The target was a bacterial protein of the GFA family, or possibly one domain of it. Its binding site combined a loop bearing a tryptophan, a helix presenting alanines and phenylalanines, and several acidic side chains.

Target sequence: MSSKGITGQCLCGDIKLVVATPPDHFEACHCDMCRRWGGGAFLAFDGGCDVVVTGTPSVYDSSEWAERGFCGSCGSHLFYRIKQNQQYMLPMGLFPELKQTPFTQEIFIDEKPSYYGFANETKKMTGEEAFAAFAAQGRENEE

Starting design, a 73-residue minibinder: GIRRRVRRAARRALAAIEESGSRELLRMHRRLVRYINENDPDDERLESFIAFFEIMEQIARKRIERLRRAARQ

This is the structural model for those sequences.
Amino acid sequence: MSSKGITGQCLCGDIKLVVATPPDHFEACHCDMCRRWGGGAFLAFDGGCDVVVTGTPSVYDSSEWAERGFCGSCGSHLFYRIKQNQQYMLPMGLFPELKQTPFTQEIFIDEKPSYYGFANETKKMTGEEAFAAFAAQGRENEE
Amino acid sequence: GIRRRVRRAARRALAAIEESGSRELLRMHRRLVRYINENDPDDERLESFIAFFEIMEQIARKRIERLRRAARQ
């Protein structure tokens, strides 16, 4: 299979990320932690488990579920990584090639404050629904 | 049936969570139980919630093991 991977990097270039399977959609996360981390909704895509990170990110153990990576030199946020399976959720903005990827989902809609919204038509899920969808995906793949 | 399986998964997760001392997992467990009670989900969603309780249980058990290792040091 011919792979057309994509590459992203932090602002200073010290850390690069290579994603083997480019996304066909992305989502916004409205949870309290994502908004505190980045100052707003976290606009990210599922990079899967095959993400290659060059350089040494700083990693913060943010919850029982996940850790968050950032560049210690320039502060760029690099990933949210699920500890259970090492799945990466990656900021859209790190990957300049992704200008046309459709925005299709919003998660943790139950934690979104009222002072902003997106004009896009999206599928919306509560946090419980998003976690359940992730868990169900793992069980189906193991059958 | 499936509601019995949900209750069993929820009880197993809660027991592990309480032993682990994780306030985060306890809060998440309570939220999921409340959501299920308030929304009466269909069987497909209930299967997904069983999987979610199982993941919470796994995380709690790993935390218990970390605490046991720390206590031996």
């Amino acid at each position: 299979m011919s792979s057309k991977g994509i590459t992203g990097q932090c602002l200073c270039g010290d850390i690069k990320l290579v994603v083997a399977t480019p996304p066909d959609h992305f989502e916004a996360c409205h949870c309290d932690m994502c908004r505190r981390w980045g100052g707003g909704a976290f606009l990210a895509f599922d990079g899967g488990c095959d993400v290659v990170v060059t350089g040494t990110p700083s990693v913060y153990d943010s919850s029982e579920w996940a850790e968050r990576g950032f560049c210690g030199s320039c502060g760029s946020h690099l990933f949210y990584r699920i500890k259970q399976n090492q799945q990466y959720m990656l900021p859209m903005g790190l990957f300049p090639e992704l200008k046309q990827t459709p925005f299709t989902q919003e998660i943790f809609i139950d934690e979104k404050p009222s002072y902003y919204g997106f004009a896009n038509e999206t599928k919306k899920m509560t946090g419980e629904e998003a976690f359940a969808a992730f868990a169900a995906q793992g069980r189906e793949n193991e059958e | 049936g499936i509601r019995r399986r949900v209750r069993r998964a929820a009880r197993r997760a809660l027991a592990a969570i309480e032993e682990s001392g994780s306030r985060e997992l306890l809060r998440m467990h309570r939220r999921l139980v409340r959501y299920i009670n308030e929304n009466d989900p269909d069987d497909e969603r209930l299967e997904s919630f069983i999987a979610f309780f199982e993941i919470m249980e796994q995380i709690a058990r790993k935390r218990i093991e970390r605490l046991r290792r720390a206590a031996r040091q």

The binder met the target with its second and third helices. Binder residues Met28 and Phe52 lay against target Trp65 and Phe131, while binder arginines paired with target Glu64, Asp110, Glu111, Glu128 and Glu129. All structures and binding outcomes described here were computed, and none was measured.

The first mutant carried Ala51→Tyr in the binder's third helix, where the alanine had rested against target Ala135 and Arg139. With this replacement, the predicted complex was about as tight as before. The tyrosine kept both neighbours, reached target Gly138 and formed a hydrogen bond to Glu142, but binder Ile55 lost contact with target Phe134. Gains and losses may have cancelled, and the starting design remained the running best.

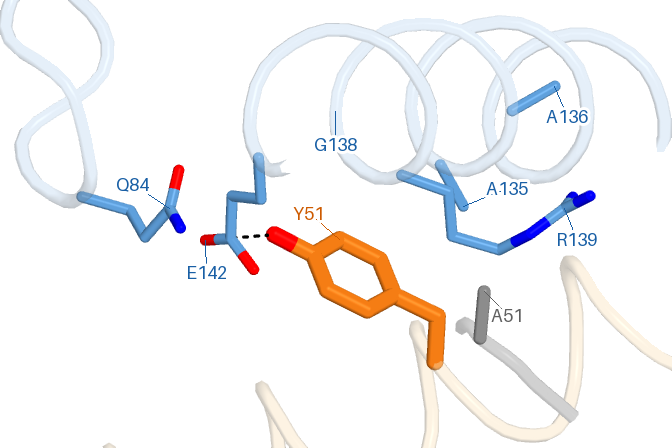
Ala51→Tyr near target Ala135, Gly138, Arg139 and Glu142, with the old side chain gray, the new one orange and target residues blue. In every panel, a dashed line is a polar contact in that particular model; the description keeps to bonds found in a majority of the models.

Arg45→Leu replaced a third-helix arginine that had formed a salt bridge with target Glu129. Judged against the running best, it conferred greatly improved predicted binding. The leucine only grazed target Ala132, while binder Phe49 gained contact with target Glu128. These small changes did not explain so large a gain, though they suggested that the salt bridge was dispensable. This mutant became the running best.

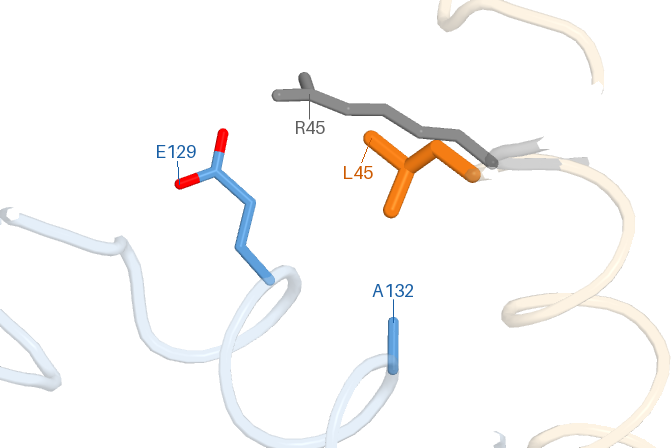
Arg45→Leu beside target Glu129 and Ala132.

The next mutant combined Leu25→Ile in the second helix with Ile59→Met in the third. Leu25 had touched target Glu64 and Trp65, and Ile59 had touched Trp65. Introduced into the running best, the pair produced a loss in predicted binding and was dropped. Ile25 retained only Glu64, whereas Met59 reached both target residues. Binder Ser22 also lost its hydrogen bond to Glu64, and binder Phe52 its contact with Trp65. The fit around the target loop probably suffered, but neither replacement could be singled out.

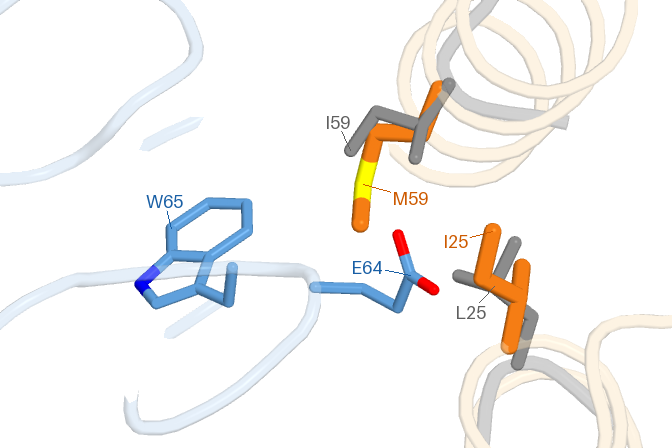
Leu25→Ile and Ile59→Met with target Glu64 and Trp65.

Ser22→Tyr was tried together with Ile55→Gln. The serine, in a binder loop, had hydrogen-bonded to target Glu64, and the isoleucine had sat among target Trp65, Gln84, Phe134 and Ala135. When both were introduced, the predicted complex was far weaker. The binder could not be placed reliably, so its new contacts were unknown. Crowding at the loop or a polar amide in a largely hydrophobic patch could each have been responsible.

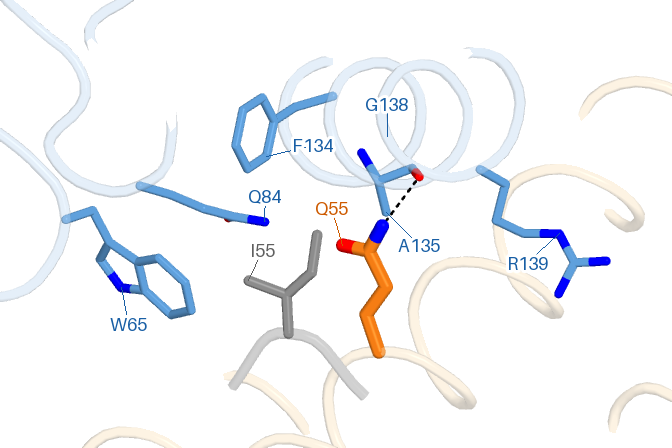
Ile55→Gln among target Trp65, Gln84, Phe134 and Ala135.

Leu25→Lys put a positive charge where the leucine had lain against target Glu64 and Trp65. Compared with the running best, it conferred sharply diminished binding in the model, with no dependable arrangement of the two chains. Although lysine could in principle pair with the glutamate, the leucine's nonpolar shape probably mattered more beside the tryptophan.

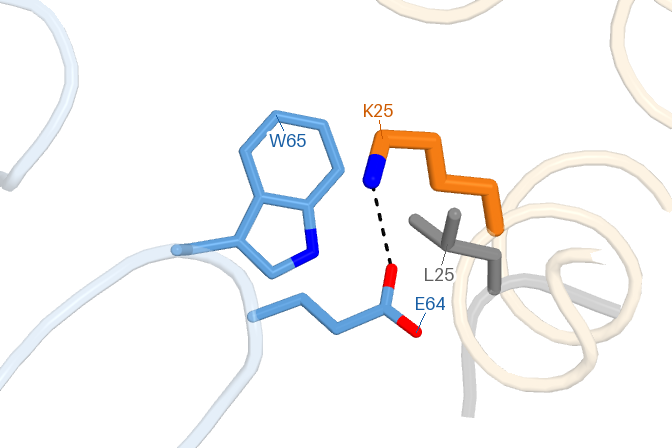
Leu25→Lys next to target Glu64 and Trp65.

Ser22→Trp changed only the loop serine that had bonded to target Glu64. In the running best, it produced a large loss in predicted binding and left the binder's position uncertain. Both mutants with a bulky ring here had now fared badly, consistent with a need for a small hydrogen-bond donor near the carboxylate.

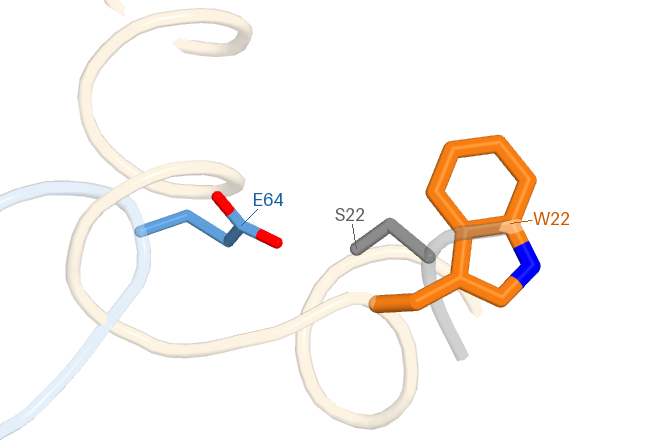
Ser22→Trp near target Glu64, with the mutant laid onto the earlier design's pose.

Phe49→Gly removed a third-helix ring that had leaned on target Glu128 and Ala132. With glycine in place, the modelled complex was much weaker, and no trustworthy binding geometry emerged. Glycine offers no side chain for packing and tends to destabilize helices, so both effects may have contributed.

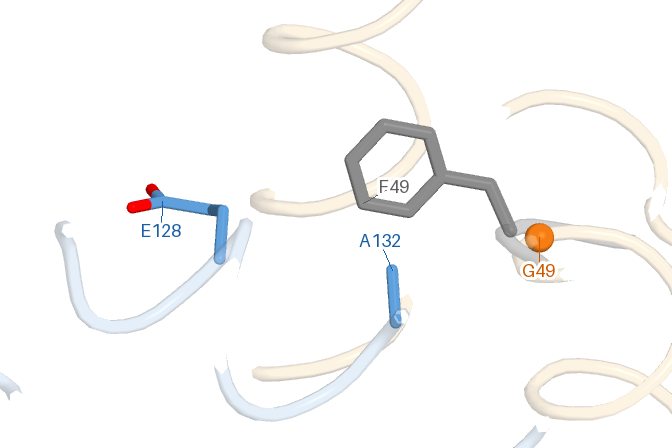
Phe49→Gly opposite target Glu128 and Ala132.

Phe49→Leu exchanged the same ring, with its contacts to target Glu128 and Ala132, for an aliphatic side chain. Against the running best, it conferred greatly diminished predicted binding. The leucine still met Ala132 but not Glu128, and binder Ile55 lost target Phe134. Since leucine is hydrophobic and favors helices, the size or flat shape of the ring seemed to be what counted.

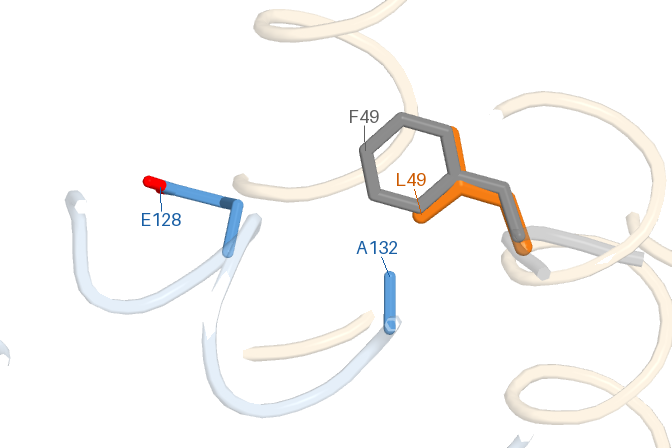
Phe49→Leu with target Glu128 and Ala132.

Ser48→Asp altered a third-helix serine that had contacted target Ala132. Placed in the running best, it produced a loss in computed binding. The aspartate kept Ala132, added target Ala136 and made a salt bridge with Arg139, while binder Gln58 gained a hydrogen bond to target Gln84. The added contacts did not account for the loss; one possibility was the cost of stripping water from a carboxylate beside alanines.

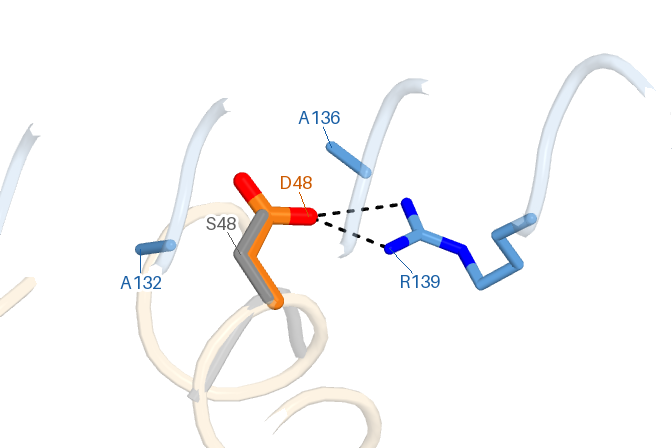
Ser48→Asp near target Ala132, Ala136 and Arg139.

Glu24→Val replaced a second-helix glutamate that had touched target Ser63 and Glu64, hydrogen-bonding to the backbone of Glu64 despite their like charges. When valine was introduced, the predicted complex was far weaker and had no well-defined orientation. Any relief of repulsion was apparently outweighed, perhaps because the short, branched valine made no polar contact and suited the helix poorly.

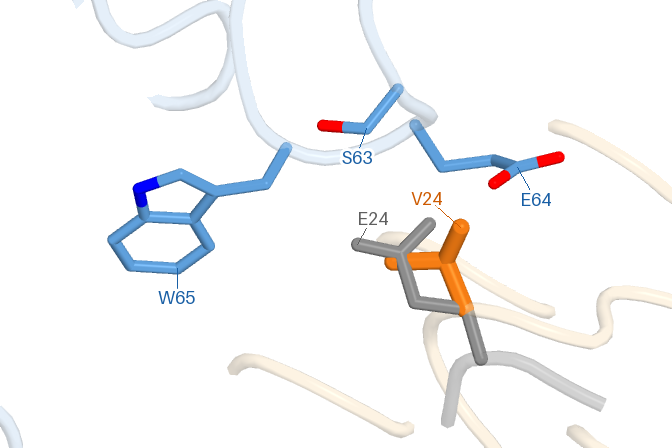
Glu24→Val beside target Ser63, Glu64 and Trp65.

Arg31→Ile, also in the second helix, replaced an arginine that had formed salt bridges with target Asp110, Glu111 and Glu128. Relative to the running best, it conferred much poorer predicted binding. The isoleucine lay against target Glu128 and Phe131, and the binder shifted, gaining contacts along the target helix while losing some with Glu64. The arginine's charge had probably anchored the binder at the acidic cluster.

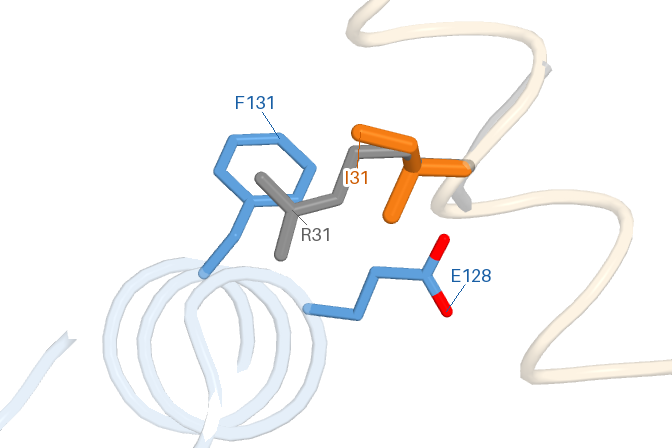
Arg31→Ile with target Glu128 and Phe131, the old binder laid onto the new pose.

Phe52→Met changed the third-helix ring that had nestled against target Trp65 and Phe131. Introduced into the running best, it produced a gain in predicted binding. Methionine held both aromatic partners and also reached target Ala135, while binder Arg31 settled against target Glu128. A flexible nonpolar chain may have followed this surface better than a rigid ring. The new running best carried Met52 along with Leu45.

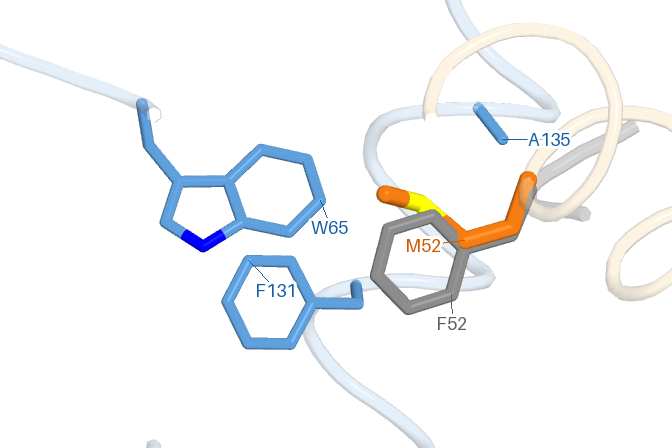
Phe52→Met among target Trp65, Phe131 and Ala135.

Leu32→Met and Ser48→Thr came together, at binder positions that had touched target Glu128 and Ala132, respectively. With both in place, the computed complex was far weaker, and its structure was too uncertain to read contacts from. There may have been little room for reshaped side chains against the target helix, although the two effects could not be separated.

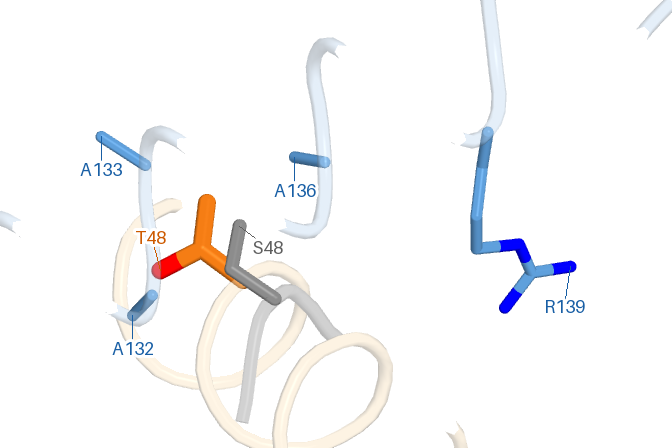
Ser48→Thr facing target Ala132, Ala133, Ala136 and Arg139.

Another mutant paired Ala16→Val with Glu24→Tyr. Ala16, in the first helix, had made no stable contact with the target, whereas Glu24 had sat against target Ser63 and Glu64. Judged against the running best, the pair conferred improved predicted binding. Tyr24 rested on target Ser63 and Trp65, the like-charge pairing with Glu64 was gone, and Val16 still had no lasting target contact. Binder Ile59 gained Glu64, while binder Ala51 and Met56 lost Ala135 and Trp65, respectively. Aromatic packing was a plausible cause, but an effect of valine on the binder's fold could not be excluded. Both replacements were carried forward.

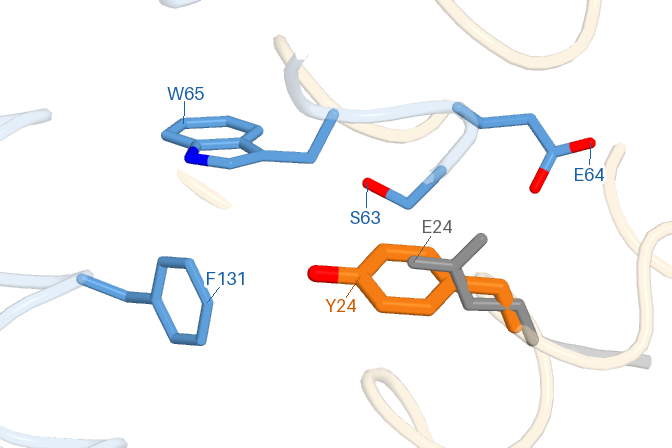
Glu24→Tyr near target Ser63, Glu64, Trp65 and Phe131.

Tyr24→Leu then replaced the ring that had met target Ser63 and Trp65. In the new running best, it produced a large loss in modelled binding. Leucine merely brushed target Ser63, Glu64 and Trp65, and binder Leu25 lost Glu64. Taken with the earlier valine mutant, this suggested that removing the charge was not enough: position 24 seemed to need the reach or polar tip that glutamate and tyrosine shared.

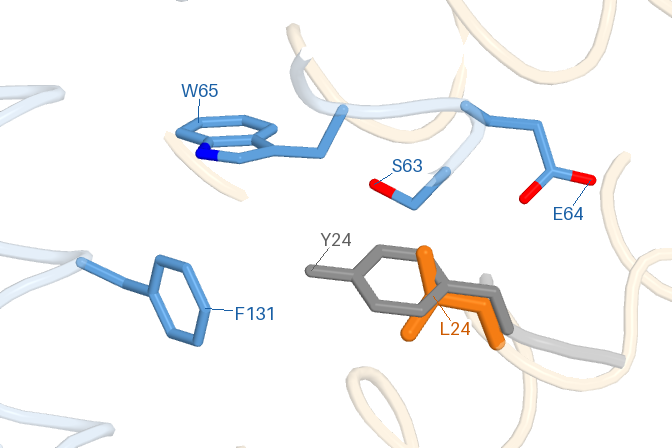
Tyr24→Leu with target Ser63, Glu64, Trp65 and Phe131.

Phe49→Tyr added a hydroxyl to the binder ring lying against target Glu128 and Ala132. When it was introduced, the predicted complex was much weaker. The tyrosine preserved both contacts and hydrogen-bonded to the backbone of Glu128, while binder Ile55 lost target Ala135. The contacts did not readily explain the size of the loss, though accommodating the hydroxyl may have strained a close fit.

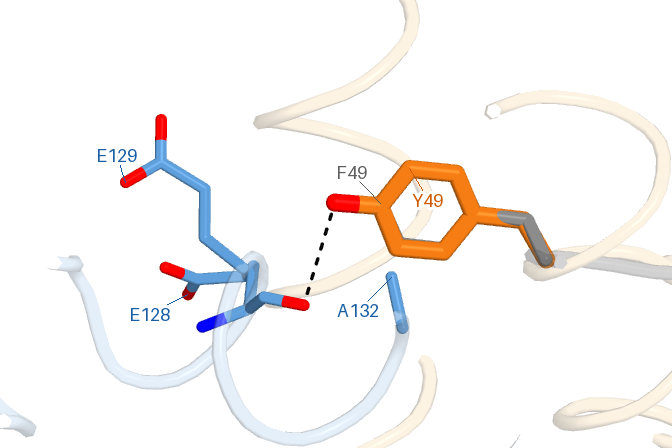
Phe49→Tyr beside target Glu128, Glu129 and Ala132.

Ile59→Val shortened a binder side chain that by then touched target Glu64 and Trp65. Compared with the running best, it conferred essentially no change in predicted binding and was not kept. Valine contacted target Gln84 instead, and binder Ile55 picked up Trp65, which may have compensated.

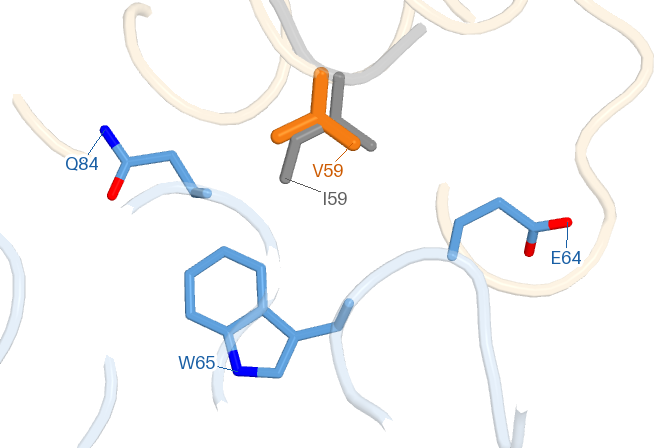
Ile59→Val near target Glu64, Trp65 and Gln84.

Arg63→Lys exchanged a third-helix arginine that had lain along target Glu64 and formed a salt bridge with it. Introduced into the running best, it produced no appreciable net change in computed binding, so the arginine stayed. Lysine maintained the salt bridge without the packing, and binder Leu25 lost contact with Glu64. Either positive side chain appeared to serve.

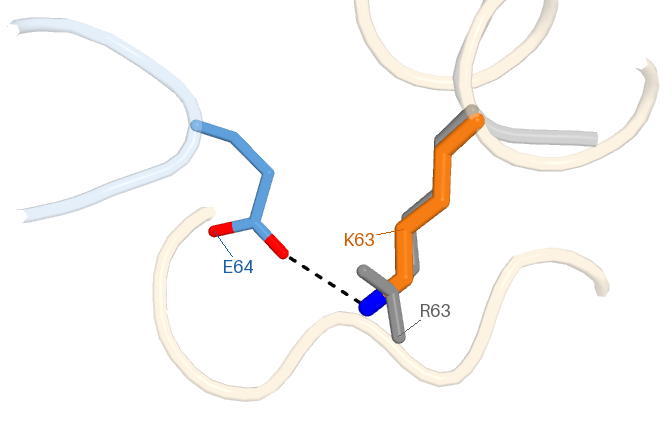
Arg63→Lys with target Glu64.

The best design overall carried Ala16→Val, Glu24→Tyr, Arg45→Leu and Phe52→Met. It was predicted to bind far better than the starting design, and its interface was modelled with confidence.

Final sequence: GIRRRVRRAARRALAVIEESGSRYLLRMHRRLVRYINENDPDDELLESFIAMFEIMEQIARKRIERLRRAARQ

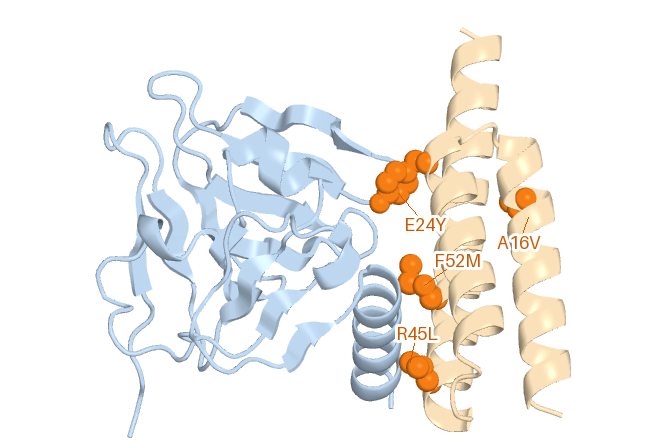
The whole final complex, with the target pale blue, the binder pale orange and side chains that differ from the start as orange spheres.

The predictions favored a binder with a closely fitted hydrophobic center flanked by polar anchors. At the center, they preferred methionine to phenylalanine at binder position 52, which shared target Trp65 and Phe131 with Met28, while Ile55 covered target Phe134 and Ala135. Position 49 needed phenylalanine against target Glu128 and Ala132, and position 45 did far better with leucine than arginine. At the target loop, the favored binder residues were a small donor at 22, leucine at 25 and tyrosine at 24, tested only alongside Val16. Arginine at 31 suited the acidic cluster, and either arginine or lysine at 63 suited target Glu64. Positions 51 and 59 allowed some variation.

The predictions disfavored bulky rings at binder position 22, valine or leucine at 24, lysine at 25, loss of the charge at 31, aspartate at 48 and every alternative tried at 49. Added hydrogen bonds and salt bridges did not by themselves improve predicted binding, which seemed to depend more on how well each side chain fitted its place.